Mutating a nanobody against a flavin reductase-like protein

The target was a flavin reductase-like domain-containing protein from Hyphomonadaceae.

Target sequence: MNIEKSNQSGFDSRAYRDALGCFGTGVCLVAADDANGKPRAITVNSFSSVSLHPPIILWSIDSQSDRYNLFTESELFSVNVLPASDAEVSTHFARYVEAELKGEQLARDSNGVPVYTGALAQFVCRTSWRQKAGDHVVIFGDVIGFNSRDGDALGFFRGNYTSHSIPDLK

Starting nanobody, numbered sequentially along the chain: QVQLVESGGGLVQAGGSLRLSCAASGFTFSETGMAWYRQAPGKEREWVAAISYSGSTIKYADSVKGRFTISRDNAKNTVYLQMNSLKPEDTAVYYCYVTLSGRYWGQGTQVTVSA

A model of the two together, with the target as the first chain:
């Protein structure tokens, strides 16, 4: 018996999650240094662009996440779009609390923000503001630098990894 | 047009010091973080140090902590790298670096540390 359910909708939770899964997404790592200067990351699929002028993005983190304080207290962070080949990287940073970017995975932008070297795109952000939204906090970032490269993207669809291939346009 | 021009490299004996400068133009320097990378012969470029736009966040690679100091002068649009207690393994081309709408590199300045 669950007396303190957070679900106010009365929805069947499985059916709701299944419906949400019909919206295919990319997969990203969000990275920042922890209090000890270790470059930590978390896997998300909640990334969205918000504004072009000025350049603003968002993502959201579960209020119960073991990395909640890290990312809700960081002034600078990066969003790193994962390539199709990185399902194992995605799983690693989704699962392991103490996961840090190491060795060949780690670079830093000109502000010293950790970035994932394997990324298709890197967005370096200053945290703008935060908004509680039910069981998550939405984190807005002002984009202060970015880059990208060609390649296929890692996708997430109906609870499974997939890929987004560059379309055959001709 | 983003321009980054490094200077201050040269030949120095181990234990010595050098100060690198990077003059920047073509962007709003006071709103932009600046970094140094280096590339030794036959190796990939490696990050050395970074300083945020305000100077409030400063980071160093472990191999240079305690020996190198990054600083900036927003009035002169210049970032500096003070390199002390130099070792032969610090021999590299040093690049000024900025991330904006892409990655921008200076032409580099050679630092050679003799044993």
């Amino acid at each position: 018996m669950n007396i303190e359910k957070s679900n106010q909708s009365g929805f069947d939770s499985r059916a709701y999650r299944d419906a949400l899964g019909c919206f295919g997404t990319g997969v990203c790592l969000v990275a920042a240094d922890d209090a000890n200067g270790k470059p930590r990351a978390i896997t998300v699929n909640s990334f969205s662009s918000v504004s072009l002028h000025p350049p603003i993005i968002l993502w959201s983190i579960d209020s119960q996440s073991d990395r909640y304080n890290l990312f809700t207290e960081s002034e600078l962070f990066s969003v790193n779009v994962l390539p199709a080949s990185d399902a194992e990287v995605s799983t690693h940073f989704a699962r392991y609390v103490e996961a840090e970017l190491k060795g060949e995975q780690l670079a830093r932008d000109s502000n010293g923000v950790p970035v994932y070297t394997g990324a298709l795109a890197q967005f370096v952000c200053r945290t703008s503001w935060r908004q509680k939204a039910g069981d998550h906090v939405v984190i807005f970032g002002d984009v202060i630098g970015f880059n990208s490269r060609d390649g296929d993207a890692l996708g997430f669809f109906r609870g499974n990894y997939t890929s987004h291939s560059i379309p055959d346009l001709k | 047009q983003v321009q980054l021009v490094e200077s201050g490299g040269g030949l120095v004996q181990a234990g010595g010091s050098l100060r690198l400068s990077c003059a920047a133009s073509g962007f709003t320097f006071s709103e932009t973080g600046m970094a140094w990378y280096r590339q030794a012969p036959g190796k990939e470029r490696e990050w050395v140090a970074a300083i945020s736009y305000s100077g409030s966040t400063i980071k160093y690679a472990d191999s240079v902590k305690g020996r190198f100091t990054i600083s900036r002068d927003n009035a002169k649009n210049t970032v500096y790298l003070q390199m002390n207690s130099l070792k032969p393994e610090d021999t590299a081309v040093y690049y000024c670096y900025v991330t904006l709408s892409g990655r921008y590199w200076g032409q580099g300045t050679q630092v050679t540390v003799s044993a």

Nothing here was measured; all structures and binding effects are predictions.

When Ser101His was modeled in the binder's CDR3, the complex was about as stable as before, so the starting design remained the running best. Histidine lay against target Phe146 just as serine had. Binder Tyr53 gained a hydrogen bond to target Arg126, while binder Thr99 traded contact with target Gly145 for contact with Asp109 and a hydrogen bond to the Ser110 backbone, for no net benefit.

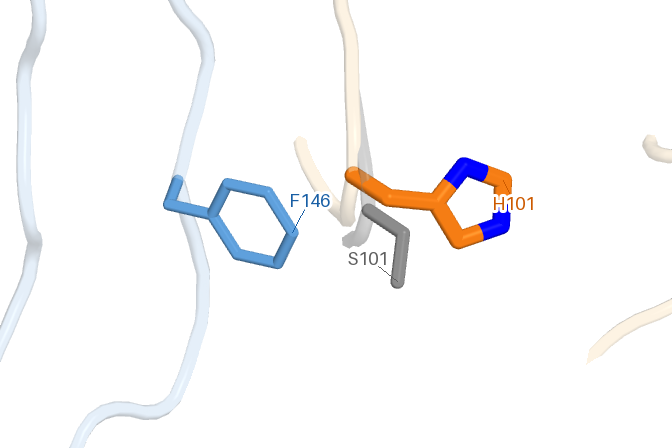
Ser101His beside target Phe146, with the old side chain gray, the new one orange and the target blue. Each close-up shows one of several predicted models, with close polar atoms joined by dashes; some don't hold up in repeat predictions, and the text doesn't count them.

Binding was evaluated for Gly33Met with Leu100Gly, which hurt it badly in the prediction and left no reliable pose. Both original residues had bonded through their backbones, Gly33 in CDR1 to target Ser110 and Asn111, and Leu100 in CDR3 to target Phe146. Methionine may have crowded the first site, or glycine may have made CDR3 too flexible.

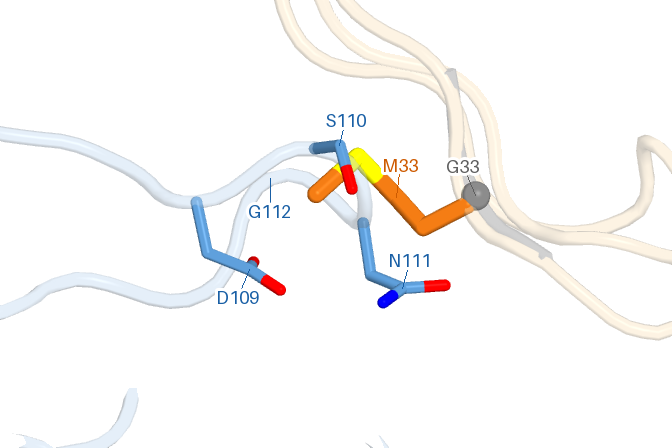
Gly33Met overlaid on the earlier pose, with target Asp109 through Gly112.

Under Ala50Val and Ser52Pro, the predicted interface became far weaker, and the binder could not be placed with confidence. In CDR2, Ala50 had only grazed target Asp109 through Gly112, and Ser52 had brushed target Asn111. Valine may not have fitted that gap, or proline may have distorted the binder's backbone.

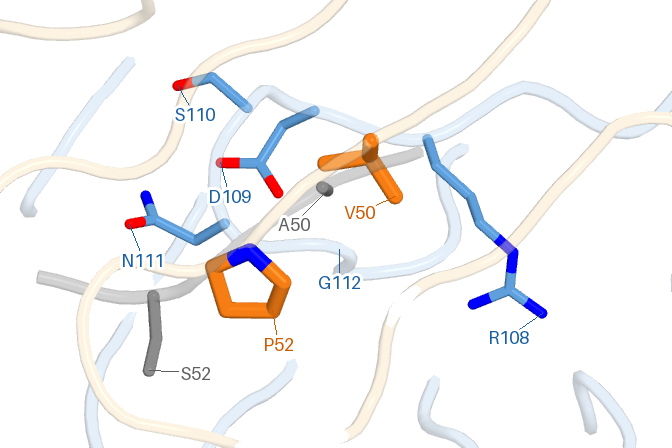
Ala50Val and Ser52Pro with target Arg108 through Gly112.

Ala35Met plus Ser52Thr was expected to lower affinity sharply. Ala35, in CDR1, had rested its methyl group on target Ser110, so methionine plausibly needed more room than there was. With no trustworthy model of the complex, threonine's added branch near target Asn111 could not be ruled out either.

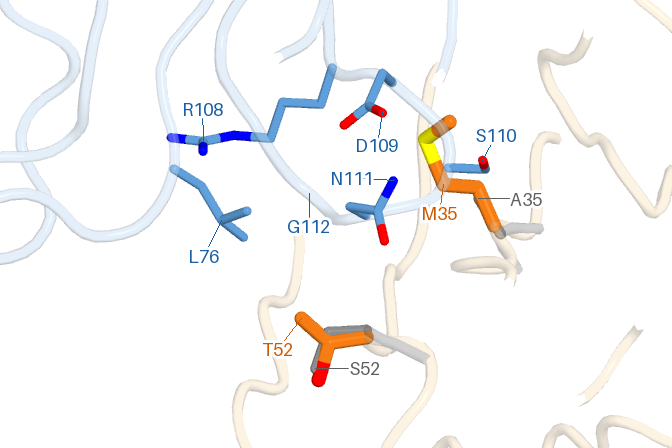
Ala35Met and Ser52Thr overlaid on the earlier pose, with target Leu76 and Arg108 through Gly112.

For Gly33Asp, predicted binding deteriorated greatly relative to the running best, and no convincing pose emerged. This mutation came alone, so position 33 was responsible. Having no side chain probably let glycine bring its backbone close enough to bond with target Ser110 and Asn111, an approach that aspartate would obstruct.

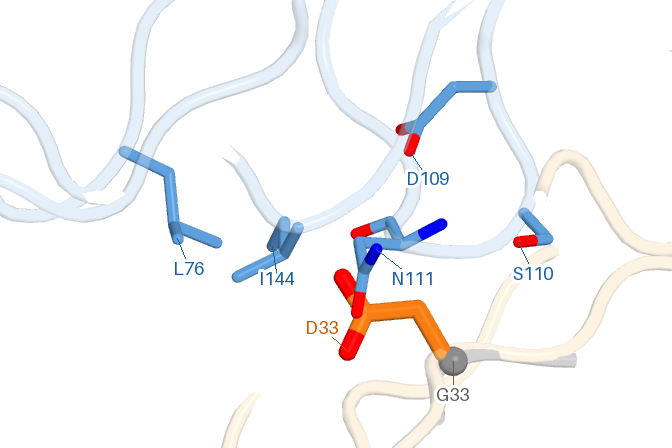
Gly33Asp overlaid on the earlier pose, near target Asp109, Ser110 and Asn111.

Gly33His with Lys59Thr was computed to be strongly unfavorable, with no dependable binding mode. The mutant put a ring where even aspartate had not been tolerated. It also removed the positive charge that binder Lys59, in CDR2, had used for a salt bridge with target Asp33, though the separate cost of that was unknown.

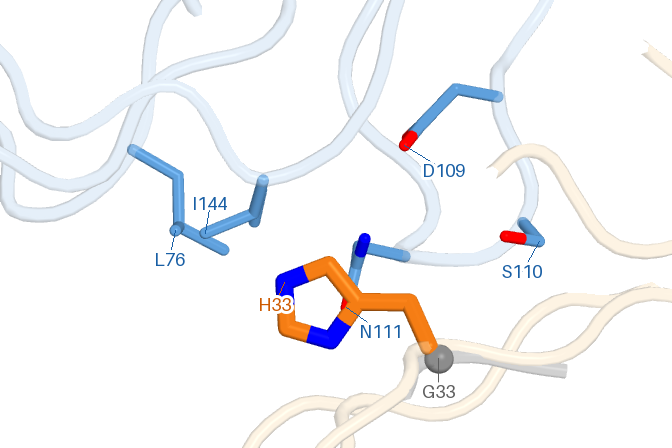
Gly33His overlaid on the earlier pose, near target Asp109, Ser110 and Asn111.

When Ala35Arg and Tyr97His were modeled, the complex was severely destabilized and its geometry became uncertain. Both original side chains had touched target Ser110, and Tyr97 in CDR3 had also covered target Asp109. Arginine might seem a good match for a nearby aspartate, but its bulk, or the smaller and more polar ring at 97, probably outweighed any attraction.

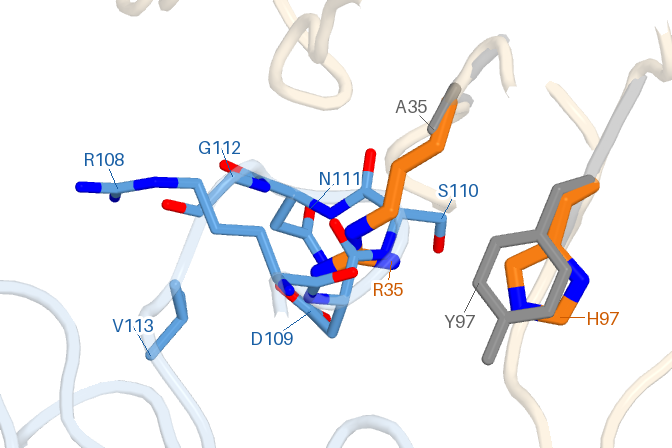
Ala35Arg and Tyr97His overlaid on the earlier pose, with target Arg108 through Val113.

Evaluated together, Tyr97Phe and Gly102Arg neither helped nor hurt predicted binding appreciably, and were not kept. Phenylalanine preserved the packing against target Asp109 and Ser110, suggesting that the ring mattered more than the hydroxyl. Arginine at 102 lost glycine's backbone hydrogen bond with target Phe146 and only skimmed that residue and Asn147. A new hydrogen bond from binder Tyr53 to target Arg126 may have offset the loss.

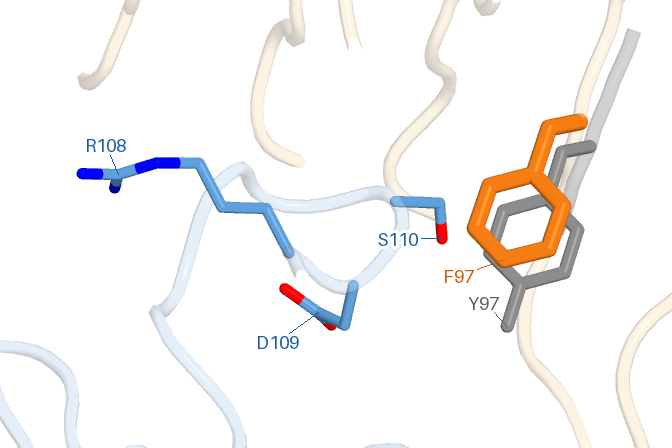
Tyr97Phe with target Arg108, Asp109 and Ser110.

With Gly33Thr and Arg103Leu, the modeled interface became much weaker and had no well-defined arrangement. Leucine's side chain could not replace the hydrogen bond from Arg103, in CDR3, to target Asn147. Still, crowding of target Ser110 and Asn111 by another side chain at binder position 33 could have been enough by itself.

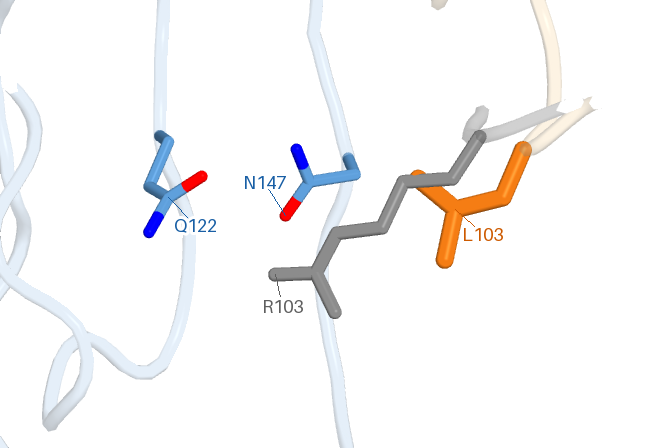
Arg103Leu overlaid on the earlier pose, with target Gln122 and Asn147.

Tyr97Leu with Val98Ala was expected to reduce affinity greatly, and gave no reliable complex. Leucine kept position 97 hydrophobic but lacked the flat face that tyrosine and phenylalanine had laid on target Asp109 and Ser110. Binder Val98 had hardly reached target Ser110, so any harm from shortening it may have come through poorer support of CDR3.

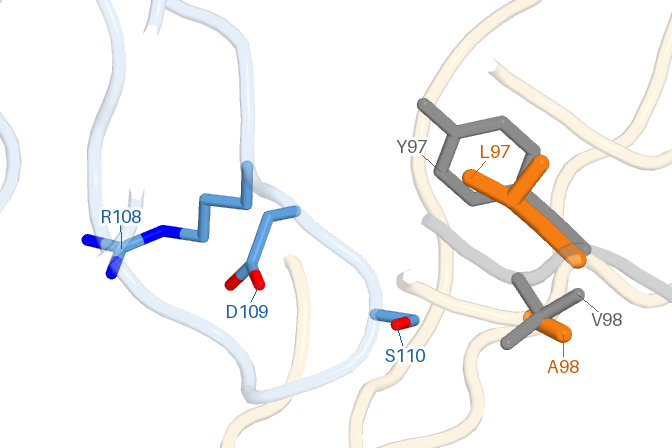
Tyr97Leu and Val98Ala overlaid on the earlier pose, with target Arg108, Asp109 and Ser110.

For Arg103Glu, predicted binding improved, and this mutant became the running best. Arginine had packed against and hydrogen-bonded to target Asn147, whereas glutamate made only marginal contact there. Elsewhere, binder Thr99 gained a hydrogen bond to the backbone of target Ser110. That bond had also appeared with Ser101His to no advantage, so the contacts did not really explain the gain.

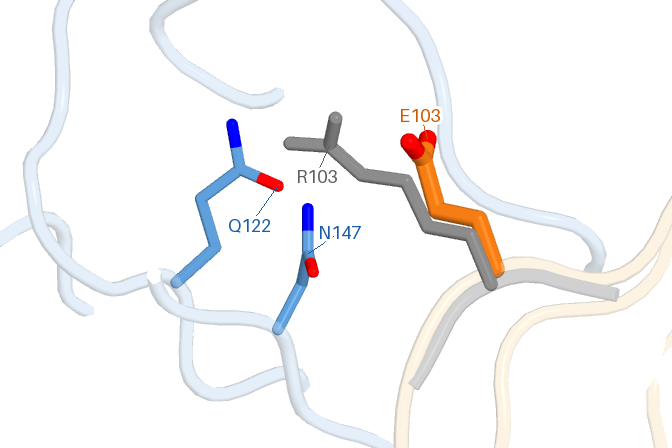
Arg103Glu with target Gln122 and Asn147.

Ser52Val with Tyr53Arg was computed to be strongly favorable, and both joined Glu103 in the running best. Ser52 had by then been packed against target Asn111, while valine only brushed Asn111 and Leu76. Arginine at 53 lost tyrosine's backbone hydrogen bond to target Asn111 and its contact with Ile144, and stayed against target Arg126 despite their like charges. None of that looked helpful, but binder Ala50 now settled onto target Asn111, and binder Lys59 onto target Gly112. CDR2 may therefore have seated better on the target, though neither mutation could be credited alone.

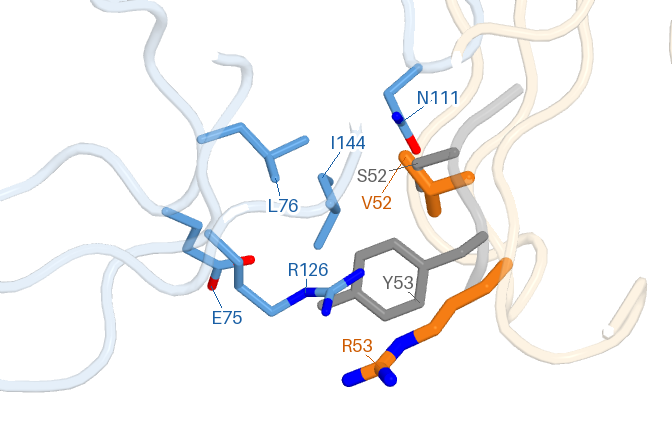
Ser52Val and Tyr53Arg with target Leu76, Asn111, Arg126 and Ile144.

When Thr99Met and Leu100Ile were modeled, the complex was stabilized, and both were carried forward. Methionine gave up threonine's side-chain hydrogen bond to target Ser110 but kept the one made by its backbone. Its packing spread from target Gly145 to include Asp109, Phe146 and Asn147, as suits a long, flexible side chain lying across two strands. Isoleucine retained the backbone pairing with target Phe146. The wider packing seemed the likelier cause, although methionine was not tested alone.

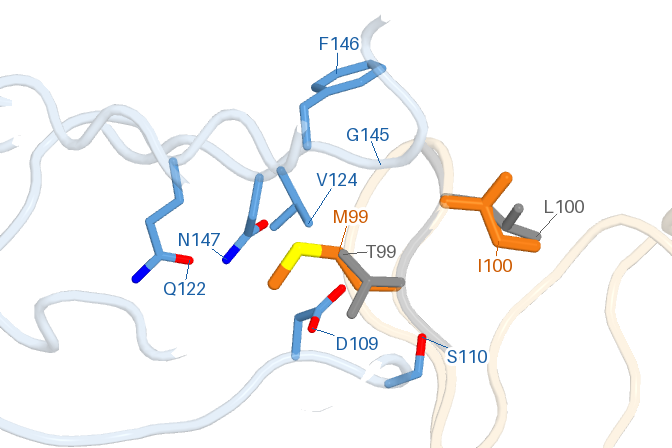
Thr99Met and Leu100Ile with target Asp109, Ser110 and Gly145 through Asn147.

Binding was evaluated for Tyr97Gln with Ile100Gln, which damaged it heavily in the model and left the pose unresolved. Glutamine at 97 removed the ring from target Asp109 and Ser110, echoing the leucine mutant. At 100 it could in principle still pair with the backbone of target Phe146, making the lost ring the stronger suspect.

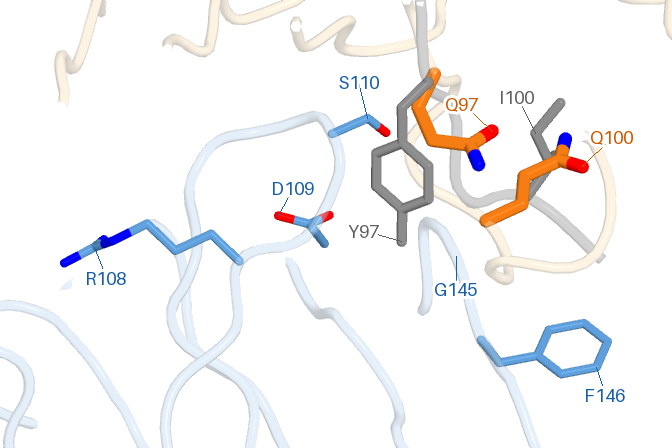
Tyr97Gln and Ile100Gln overlaid on the earlier pose, near target Asp109, Ser110, Gly145 and Phe146.

Ala50Arg with Met99Phe was expected to lower affinity steeply, produced no credible pose and was dropped. Ala50 had sat directly against target Asn111, probably leaving little room for arginine. At 99, a rigid ring may have been unable to follow the surface from target Asp109 to Asn147 as methionine had.

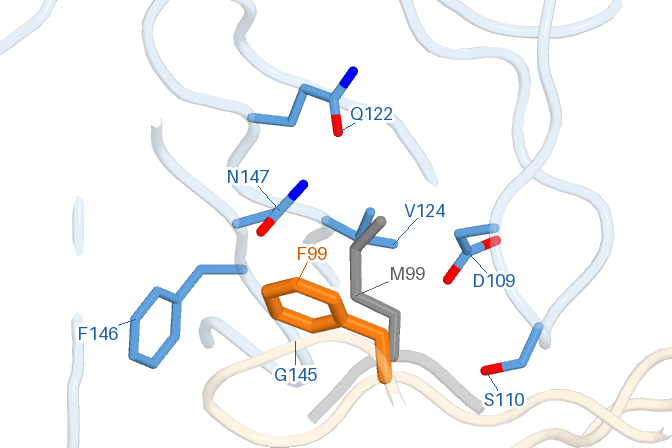
Met99Phe overlaid on the earlier pose, near target Asp109, Ser110 and Gly145 through Asn147.

Under Gly33Tyr and Val98Thr, the predicted interface became far weaker than that of the running best, with the binder's placement in doubt. Tyrosine likely blocked the close backbone approach to target Ser110 and Asn111, consistent with every other replacement of Gly33. Threonine also added polarity where binder Val98 had come to rest on target Ser110.

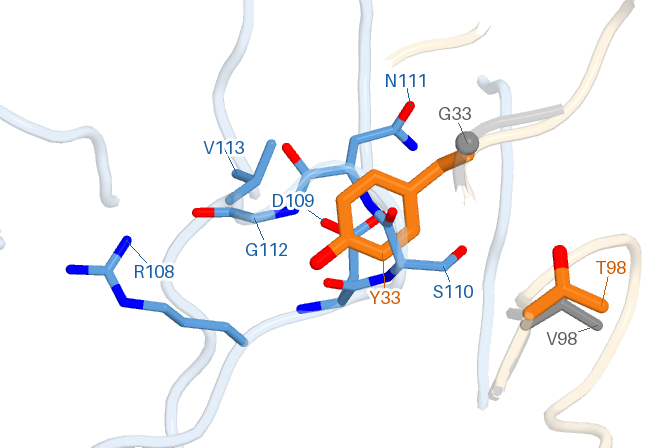
Gly33Tyr and Val98Thr overlaid on the earlier pose, with target Arg108 through Val113.

The best design overall carried Ser52Val, Tyr53Arg, Thr99Met, Leu100Ile and Arg103Glu, and was predicted to bind far better than the start. In its confidently modeled interface, binder Val52 did pack against target Asn111, and binder Glu103 hydrogen-bonded to target Asn147, although both contacts had been marginal at first.

Final sequence: QVQLVESGGGLVQAGGSLRLSCAASGFTFSETGMAWYRQAPGKEREWVAAIVRSGSTIKYADSVKGRFTISRDNAKNTVYLQMNSLKPEDTAVYYCYVMISGEYWGQGTQVTVSA

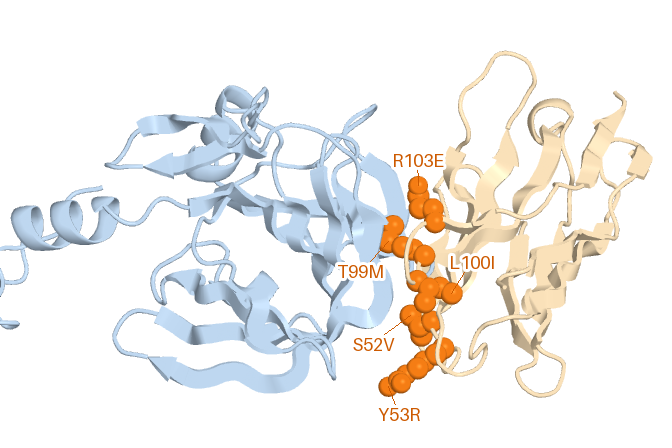
The whole final complex, with the target pale blue, the binder pale orange and side chains that differ from the start as orange spheres.

The predictions favored a binder that fitted closely around target Arg108 through Gly112. Binder Gly33 and Met34 supplied backbone hydrogen bonds there, with small alanines at 35 and 50 and a tyrosine or phenylalanine ring at 97. Framework Tyr37 and Trp47, never varied, held target Arg108, while binder Lys59 paired with target Asp33. Along target Gly145 through Asn147, the favored arrangement was backbone pairing from binder positions 100 and 102, a flexible methionine at 99, and glutamate rather than arginine at 103. Valine at 52 and arginine at 53 were favored as a pair, and 101 and 102 showed some tolerance.

The clearest thing to avoid, by these predictions, was a side chain at binder position 33. Added bulk at 35 or 50, proline at 52, histidine or a nonaromatic residue at 97, phenylalanine at 99, and glycine or glutamine at 100 also looked risky, though each was seen only alongside another mutation.